The starting design was a 67-residue helical minibinder, modelled against a YbjN domain-containing protein from Rikenellaceae. All structures and outcomes here were computed rather than measured, with each change judged by how a prediction rated the interface.

Target sequence: MKTRITLLLLTLALLFPATTAWGADGPSAFAKRTQKEIMAYLRDAGYAPQIDEDGDILFTYQELKCYISLEDGDEGELFTKTFLLFSIPEDMTATDEVLLREAINKANEEYRMVKCYYTDTRILFMVDSWIRNASDYTSFFKLYMRGLHYASNEVMYGEE

Starting design: SLAERALEKAERIYQEIQEIKAAGDSEENKEEVAKKRFQFLKLLANAENAGGEEYKEEIEALKRALR

Predicted complex (target, then binder):
């Protein structure tokens, strides 16, 4: 039941109010510039995106919270993750876990480009892609989001 | 809103669970209850994602009712 992800950013904020340590261990200038271009695309498309505590883009797509992370690759590319997070219920029974694995397996079979998995705290739907520039990402953005939306609705909401 | 639709569906599924339990304890009914129970839990997770802070008390009350 404990939140784990935000503690890292909180500790940095406690040491240096209003500033972060973006030194050589942080994202490259290229990753930051590409993130800004994706942010501009999302703003122009009407999404009102923001940068969250982990440094990811956070926005709302058809009432779903969505995140975009960028990581530097080895040869001038960026690895992007576009994903949805849902809390996993506490106190899942063994039967609940079987049903979850079955739903996840079905979603992975049915939806192109979308992978679904769970951890002890989250159910995740994710599209990964390698890009060399922002337009590589934005050209397929609508397809990524359609896949995430349909897969997550099937697993988390179910049929009408 | 998505959160409202998910919570409305969760309430309907809760009532369906109670109806199935009232109809008897057959193995078919037990399996159906287990599937609906899990769908109920997923709908609460969906509602939390879509609008969690606004509906936090309702989500928690429904979690308690299912236990």
């Amino acid at each position: 039941m404990k939140t784990r992800i935000t503690l890292l950013l909180l500790t940095l904020a406690l040491l240096f109010p209003a500033t972060t340590a973006w030194g050589a261990d942080g994202p490259s200038a290229f990753a930051k510039r590409t993130q800004k271009e994706i942010m501009a695309y999302l703003r122009d498309a009407g999404y009102a995106p923001q940068i969250d505590e982990d440094g990811d883009i956070l926005f709302t797509y058809q009432e779903l919270k969505c995140y975009i992370s960028l990581e530097d690759g080895d040869e001038g590319e960026l690895f992007t993750k576009t994903f949805l997070l849902f809390s996993i219920p506490e106190d899942m029974t063994a039967t609940d876990e079987v049903l979850l694995r079955e739903a996840i397996n079905k979603a992975n079979e049915e939806y192109r480009m979308v992978k679904c998995y769970y951890t002890d705290t989250r159910i995740l739907f994710m599209v990964d892609s390698w890009i060399r520039n922002a337009s590589d990402y934005t050209s397929f953005f609508k397809l990524y989001m359609r896949g995430l939306h349909y897969a997550s609705n099937e697993v988390m909401y179910g049929e009408e | 809103s998505l959160a409202e639709r998910a919570l409305e569906k969760a309430e309907r599924i809760y009532q369906e669970i109670q109806e199935i339990k009232a109809a008897g304890d057959s193995e078919e009914n037990k399996e159906e209850v287990a599937k609906k129970r899990f769908q109920f839990l997923k709908l609460l997770a969906n509602a939390e994602n879509a609008g969690g802070e606004e509906y936090k008390e309702e989500i928690e009350a429904l979690k308690r009712a299912l236990r």

The binder's second helix supplied most of the interface. At one end, Arg37 formed a salt bridge with target Asp96, and Phe38 lay against target Leu99 and Leu100. Further along, Gln39, Lys42, Leu43 and Asn46 met the target's Val155 to Tyr157 stretch, while Asn49 reached its strands at Lys65, Leu85 and Phe86. From the first helix, Leu2 touched target Glu63 and Leu64, and Ala6 and Lys9 rested on target Tyr157.

The first mutant, Lys42Asp, replaced a lysine that lay along target Met156 and hydrogen-bonded to the backbone of Val155. Predicted affinity was far lower than for the starting design, and no reliable bound arrangement emerged. Aspartate is short and cannot donate a hydrogen bond to a backbone carbonyl, so it probably replaced neither interaction.

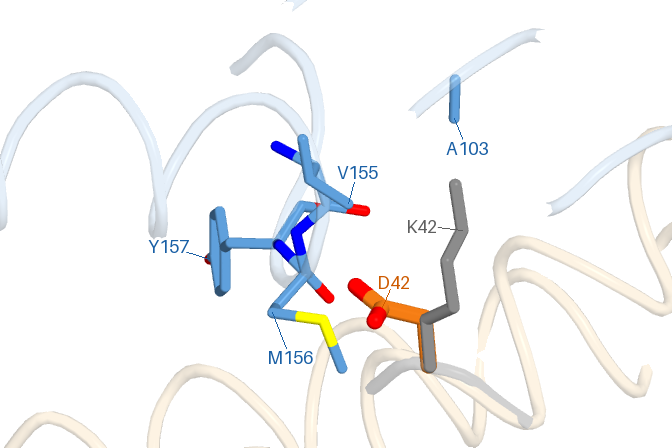
Lys42Asp laid onto the earlier design's pose near target Val155, Met156 and Tyr157, with the old side chain gray, the new one orange and target residues blue. Dashes in these pictures mark polar contacts in a single prediction; a bond that most other predictions lack is treated as absent in the text.

Arg37Phe put an aromatic ring in place of the salt bridge partner of target Asp96. It was predicted to weaken binding greatly. The binder could not be placed with confidence, plausibly because the ring offered the aspartate no opposite charge.

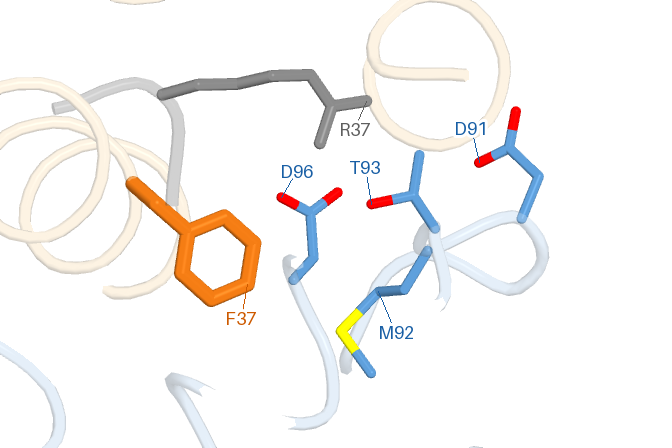
Arg37Phe beside target Asp91, Met92, Thr93 and Asp96.

Arg37Met exchanged the same Asp96 partner for a flexible, unbranched side chain. This too was computed to be highly unfavorable, leaving the pose uncertain and the starting design as the current lead. Together, the two replacements suggested that this acidic patch needed arginine's charge more than its bulk.

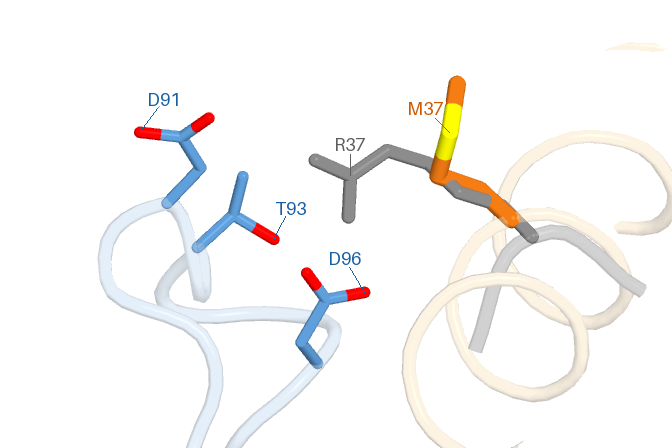
Arg37Met with target Asp91, Thr93 and Asp96.

Leu2Met + Lys35Glu altered a leucine touching target Glu63 and Leu64 and a lysine that only grazed target Leu99. The pair was predicted to improve binding greatly and became the current lead. Met2 kept its backbone hydrogen bond to Glu63 but left Leu64, while Glu35 settled against Leu99. Target Phe86 now met binder Ala45 instead of Asn46. These modest shifts did not explain so large a gain, and neither change could be credited alone.

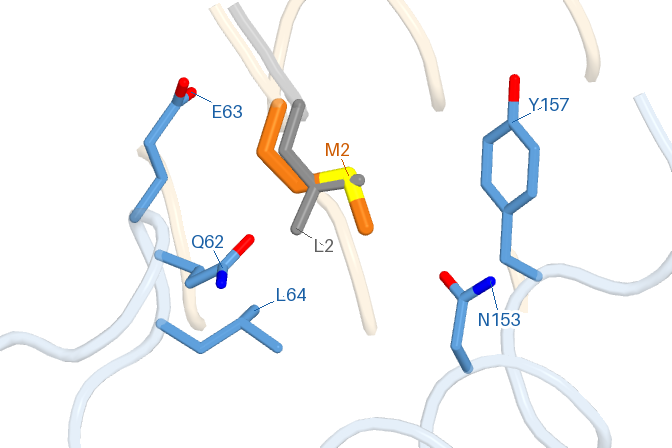
Leu2Met near target Glu63, Leu64 and Tyr157.

Lys42Leu + Leu43Tyr changed the lysine bonded to target Val155 and its neighbor, which leaned on target Tyr157. Against the new lead, predicted affinity fell steeply. Leu42 touched target Pro89 and Met156 but made no bond to Val155. Tyr43 bonded to the backbone of Tyr157, while binder Ala6 and Lys9 lost hold of that residue. Either the missing amine or crowding by the new ring could have been responsible.

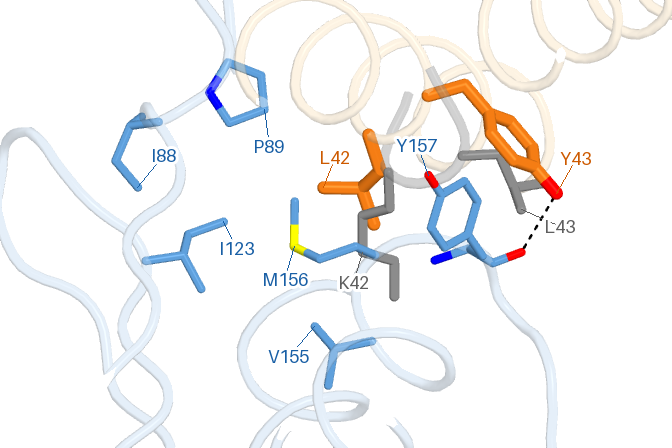
Lys42Leu + Leu43Tyr among target Pro89, Val155, Met156 and Tyr157.

Ala6Val + Ala45Glu enlarged two alanines, the first against target Tyr157 and the second against target Phe86 and Ile88. The mutant was predicted to be strongly deleterious and yielded no trustworthy pose. Pressing a carboxylate onto a hydrophobic surface was a likely cause, although the valine may have contributed.

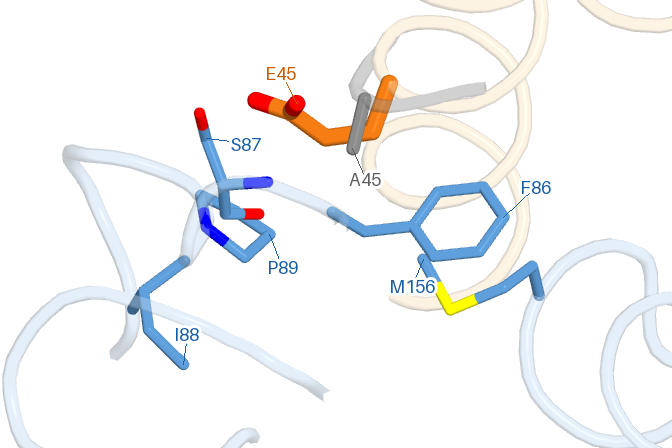
Ala45Glu facing target Phe86, Ile88 and Pro89.

Asn49Gln lengthened an amide that touched target Leu64, Lys65 and Phe86 and hydrogen-bonded to the backbones of Lys65 and Leu85. The change was computed to be favorable and was carried forward. Gln49 kept the same partners, and binder Met2 picked up Leu64. The extra methylene may have allowed more relaxed bond geometry, though the contacts alone did not show why it helped.

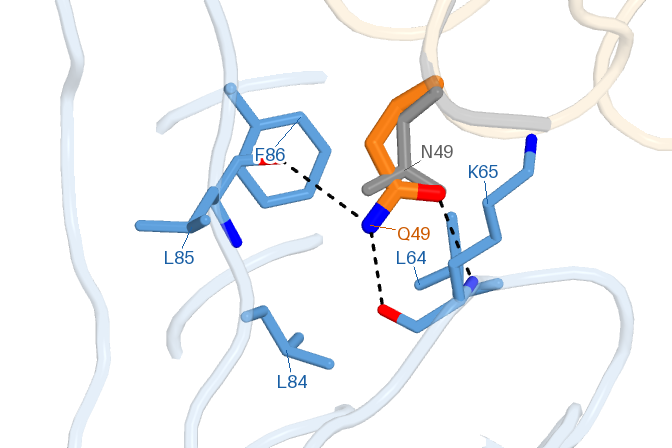
Asn49Gln alongside target Leu64, Lys65, Leu85 and Phe86.

Phe38Ala removed a ring nestled among target Met92, Asp96, Leu99 and Leu100. This was predicted to impair binding severely, and the binder's position became uncertain. A methyl group presumably could not cover the largely hydrophobic patch that the ring had occupied.

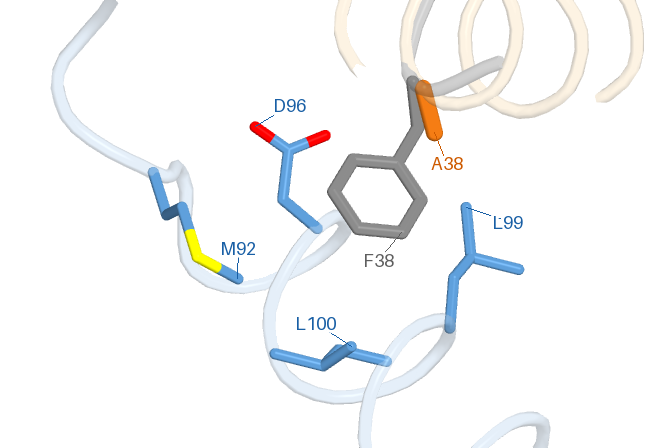
Phe38Ala laid onto the earlier design's pose, with target Met92, Asp96, Leu99 and Leu100.

Asn46Leu swapped a polar residue touching only target Met156 for a nonpolar one of similar size. Predicted affinity was higher, making this mutant the current lead. Leu46 reached target Phe86 and Tyr157 as well as Met156, although binder Met2 slipped off Leu64. Leucine probably suited these greasy neighbors because, unlike an amide, it gives up no hydrogen bonds to water when buried.

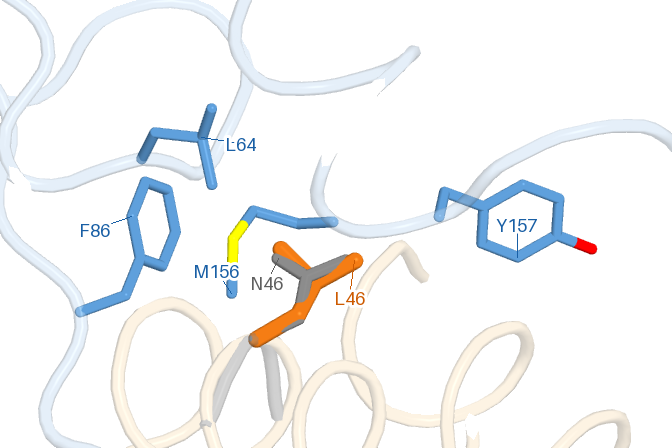
Asn46Leu amid target Leu64, Phe86, Met156 and Tyr157.

Leu43Glu introduced a charge where leucine had rested on target Tyr157. It was computed to be very unfavorable. Glu43 found no lasting partner, and binder Lys9 lost its hydrogen bonds to the backbones of target Tyr157 and Glu159. Since Lys9 also let go of Tyr157 in the mutant containing Tyr43, leucine may have helped hold the target's tail in place.

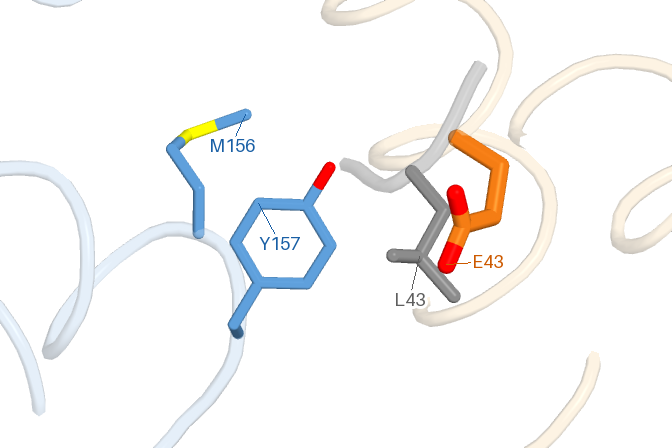
Leu43Glu next to target Met156 and Tyr157.

Ser1Asp + Leu46Asn changed a serine that just brushed target Glu63 and restored asparagine where leucine met Phe86, Met156 and Tyr157. The combination was predicted to weaken binding. Asn46 retained only Met156, and Asp1 sat near the like-charged Glu63. The earlier result at position 46 implicated the reversion, with charge repulsion possibly adding to the cost.

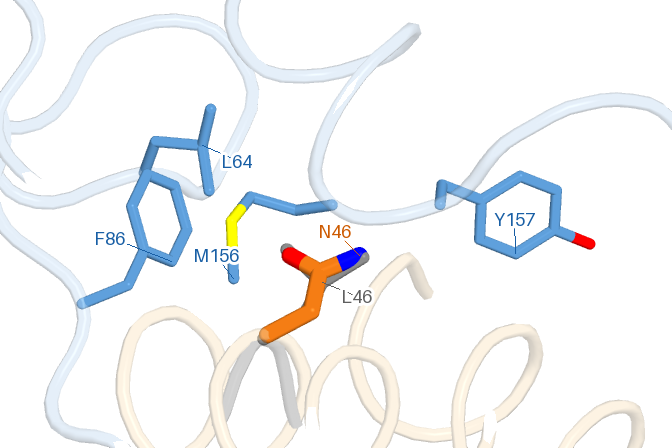
Leu46Asn with target Phe86, Met156 and Tyr157.

Gln49Trp placed a large ring where the amide bonded to the backbones of target Lys65 and Leu85. Predicted affinity was much lower. Trp49 kept the Leu85 bond and reached target Arg122, but lost Leu64 and the hydrogen bonding to Lys65. Binder Leu41, Lys42 and Ala45 also parted from target Pro89, Met156 and Ile88, respectively, suggesting that the bulk had shifted the helix.

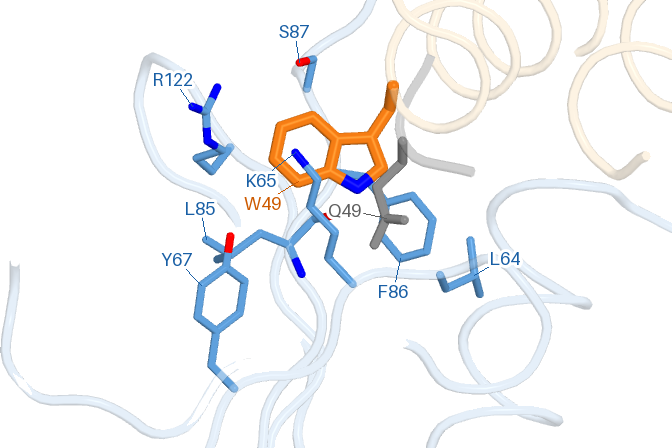
Gln49Trp near target Lys65, Leu85, Phe86 and Arg122.

Glu35Met removed the charge from a side chain lying against target Leu99. The change was predicted to be neutral, so the current lead kept glutamate. Methionine made the same contact, implying that a negative charge was not essential here.

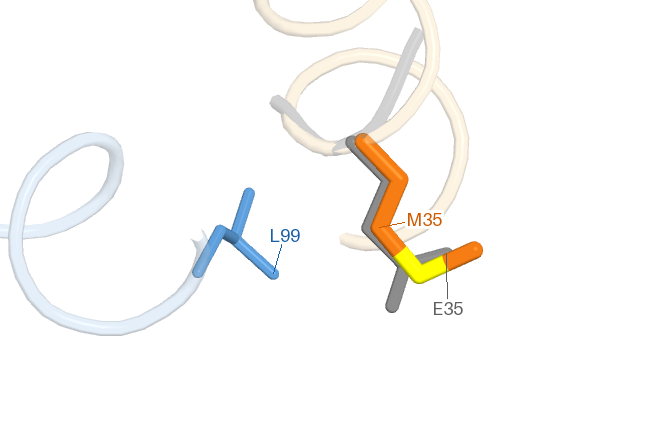
Glu35Met beside target Leu99.

Gln49Val traded the amide bonded to target Lys65 and Leu85 for a short hydrophobic branch. It was predicted to be deleterious. Val49 still touched target Leu64 and Phe86, but the hydrogen bonds were gone. Nonpolar contact alone apparently could not replace pairing with the strands' backbone.

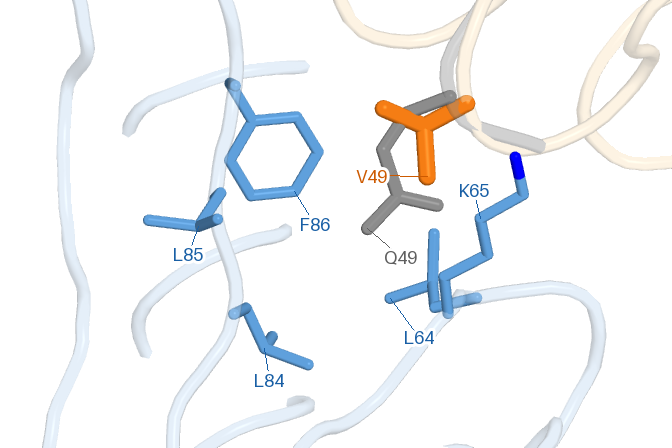
Gln49Val with target Leu64, Lys65, Leu85 and Phe86.

Glu48Lys reversed the charge of a residue that scarcely reached target Lys65. Predicted affinity was about the same, and the change was not kept. Lys48 only skimmed target Lys65 and Ser87, so the position was probably too peripheral for its charge to matter much.

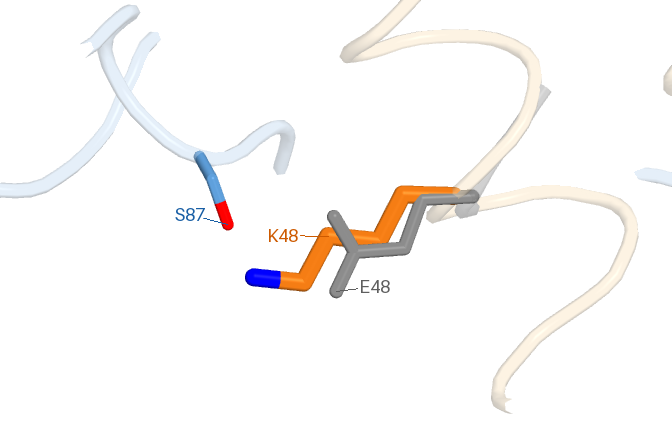
Glu48Lys near target Ser87.

Leu46His set a polar ring where leucine touched target Phe86, Met156 and Tyr157. This was predicted to impair binding. His46 lost Tyr157, and binder Phe38, Leu41 and Ala45 lost target Met92, Pro89 and Ile88, respectively. Like asparagine, histidine seemed a poorer match for this hydrophobic site.

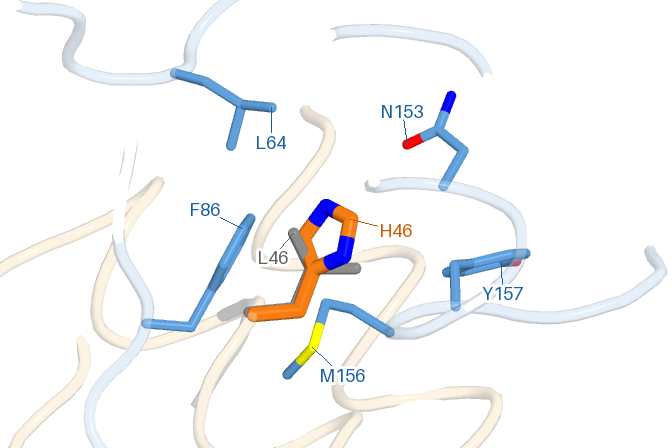
Leu46His among target Leu64, Phe86, Met156 and Tyr157.

The best design overall carried Leu2Met + Lys35Glu + Asn46Leu + Asn49Gln. Its interface was modelled with confidence, and its predicted affinity was far higher than that of the starting design.

Final design: SMAERALEKAERIYQEIQEIKAAGDSEENKEEVAEKRFQFLKLLALAEQAGGEEYKEEIEALKRALR

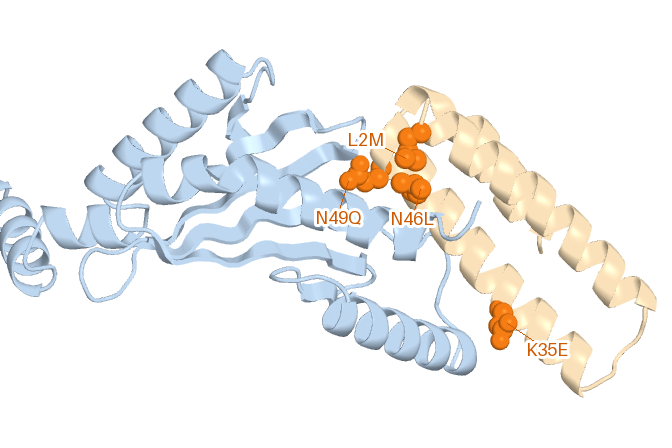
The whole final complex, with the target pale blue, the binder pale orange and the side chains that differ from the start as orange spheres.

For this target, the predictions favored a binder helix with hydrophobic contacts secured by well-placed polar ones. The hydrophobic positions were a large ring at 38 for the patch around target Leu99 and Leu100, leucine at 43 for Tyr157, and leucine at 46 for Phe86, Met156 and Tyr157. The polar ones were arginine at 37 for target Asp96, lysine at 42 for the Val155 backbone, and glutamine at 49 for the Lys65 and Leu85 backbones. Binder Met2 and Glu35 were favored as a pair, though 35 also accepted methionine, and 48 tolerated either charge. Alanines at 6 and 45 looked worth keeping, but were only changed together. The predictions argued against acids at 42 or 43, losing the charge at 37, shrinking 38, polar side chains at 46, and either a bulky ring or a short hydrophobic group at 49.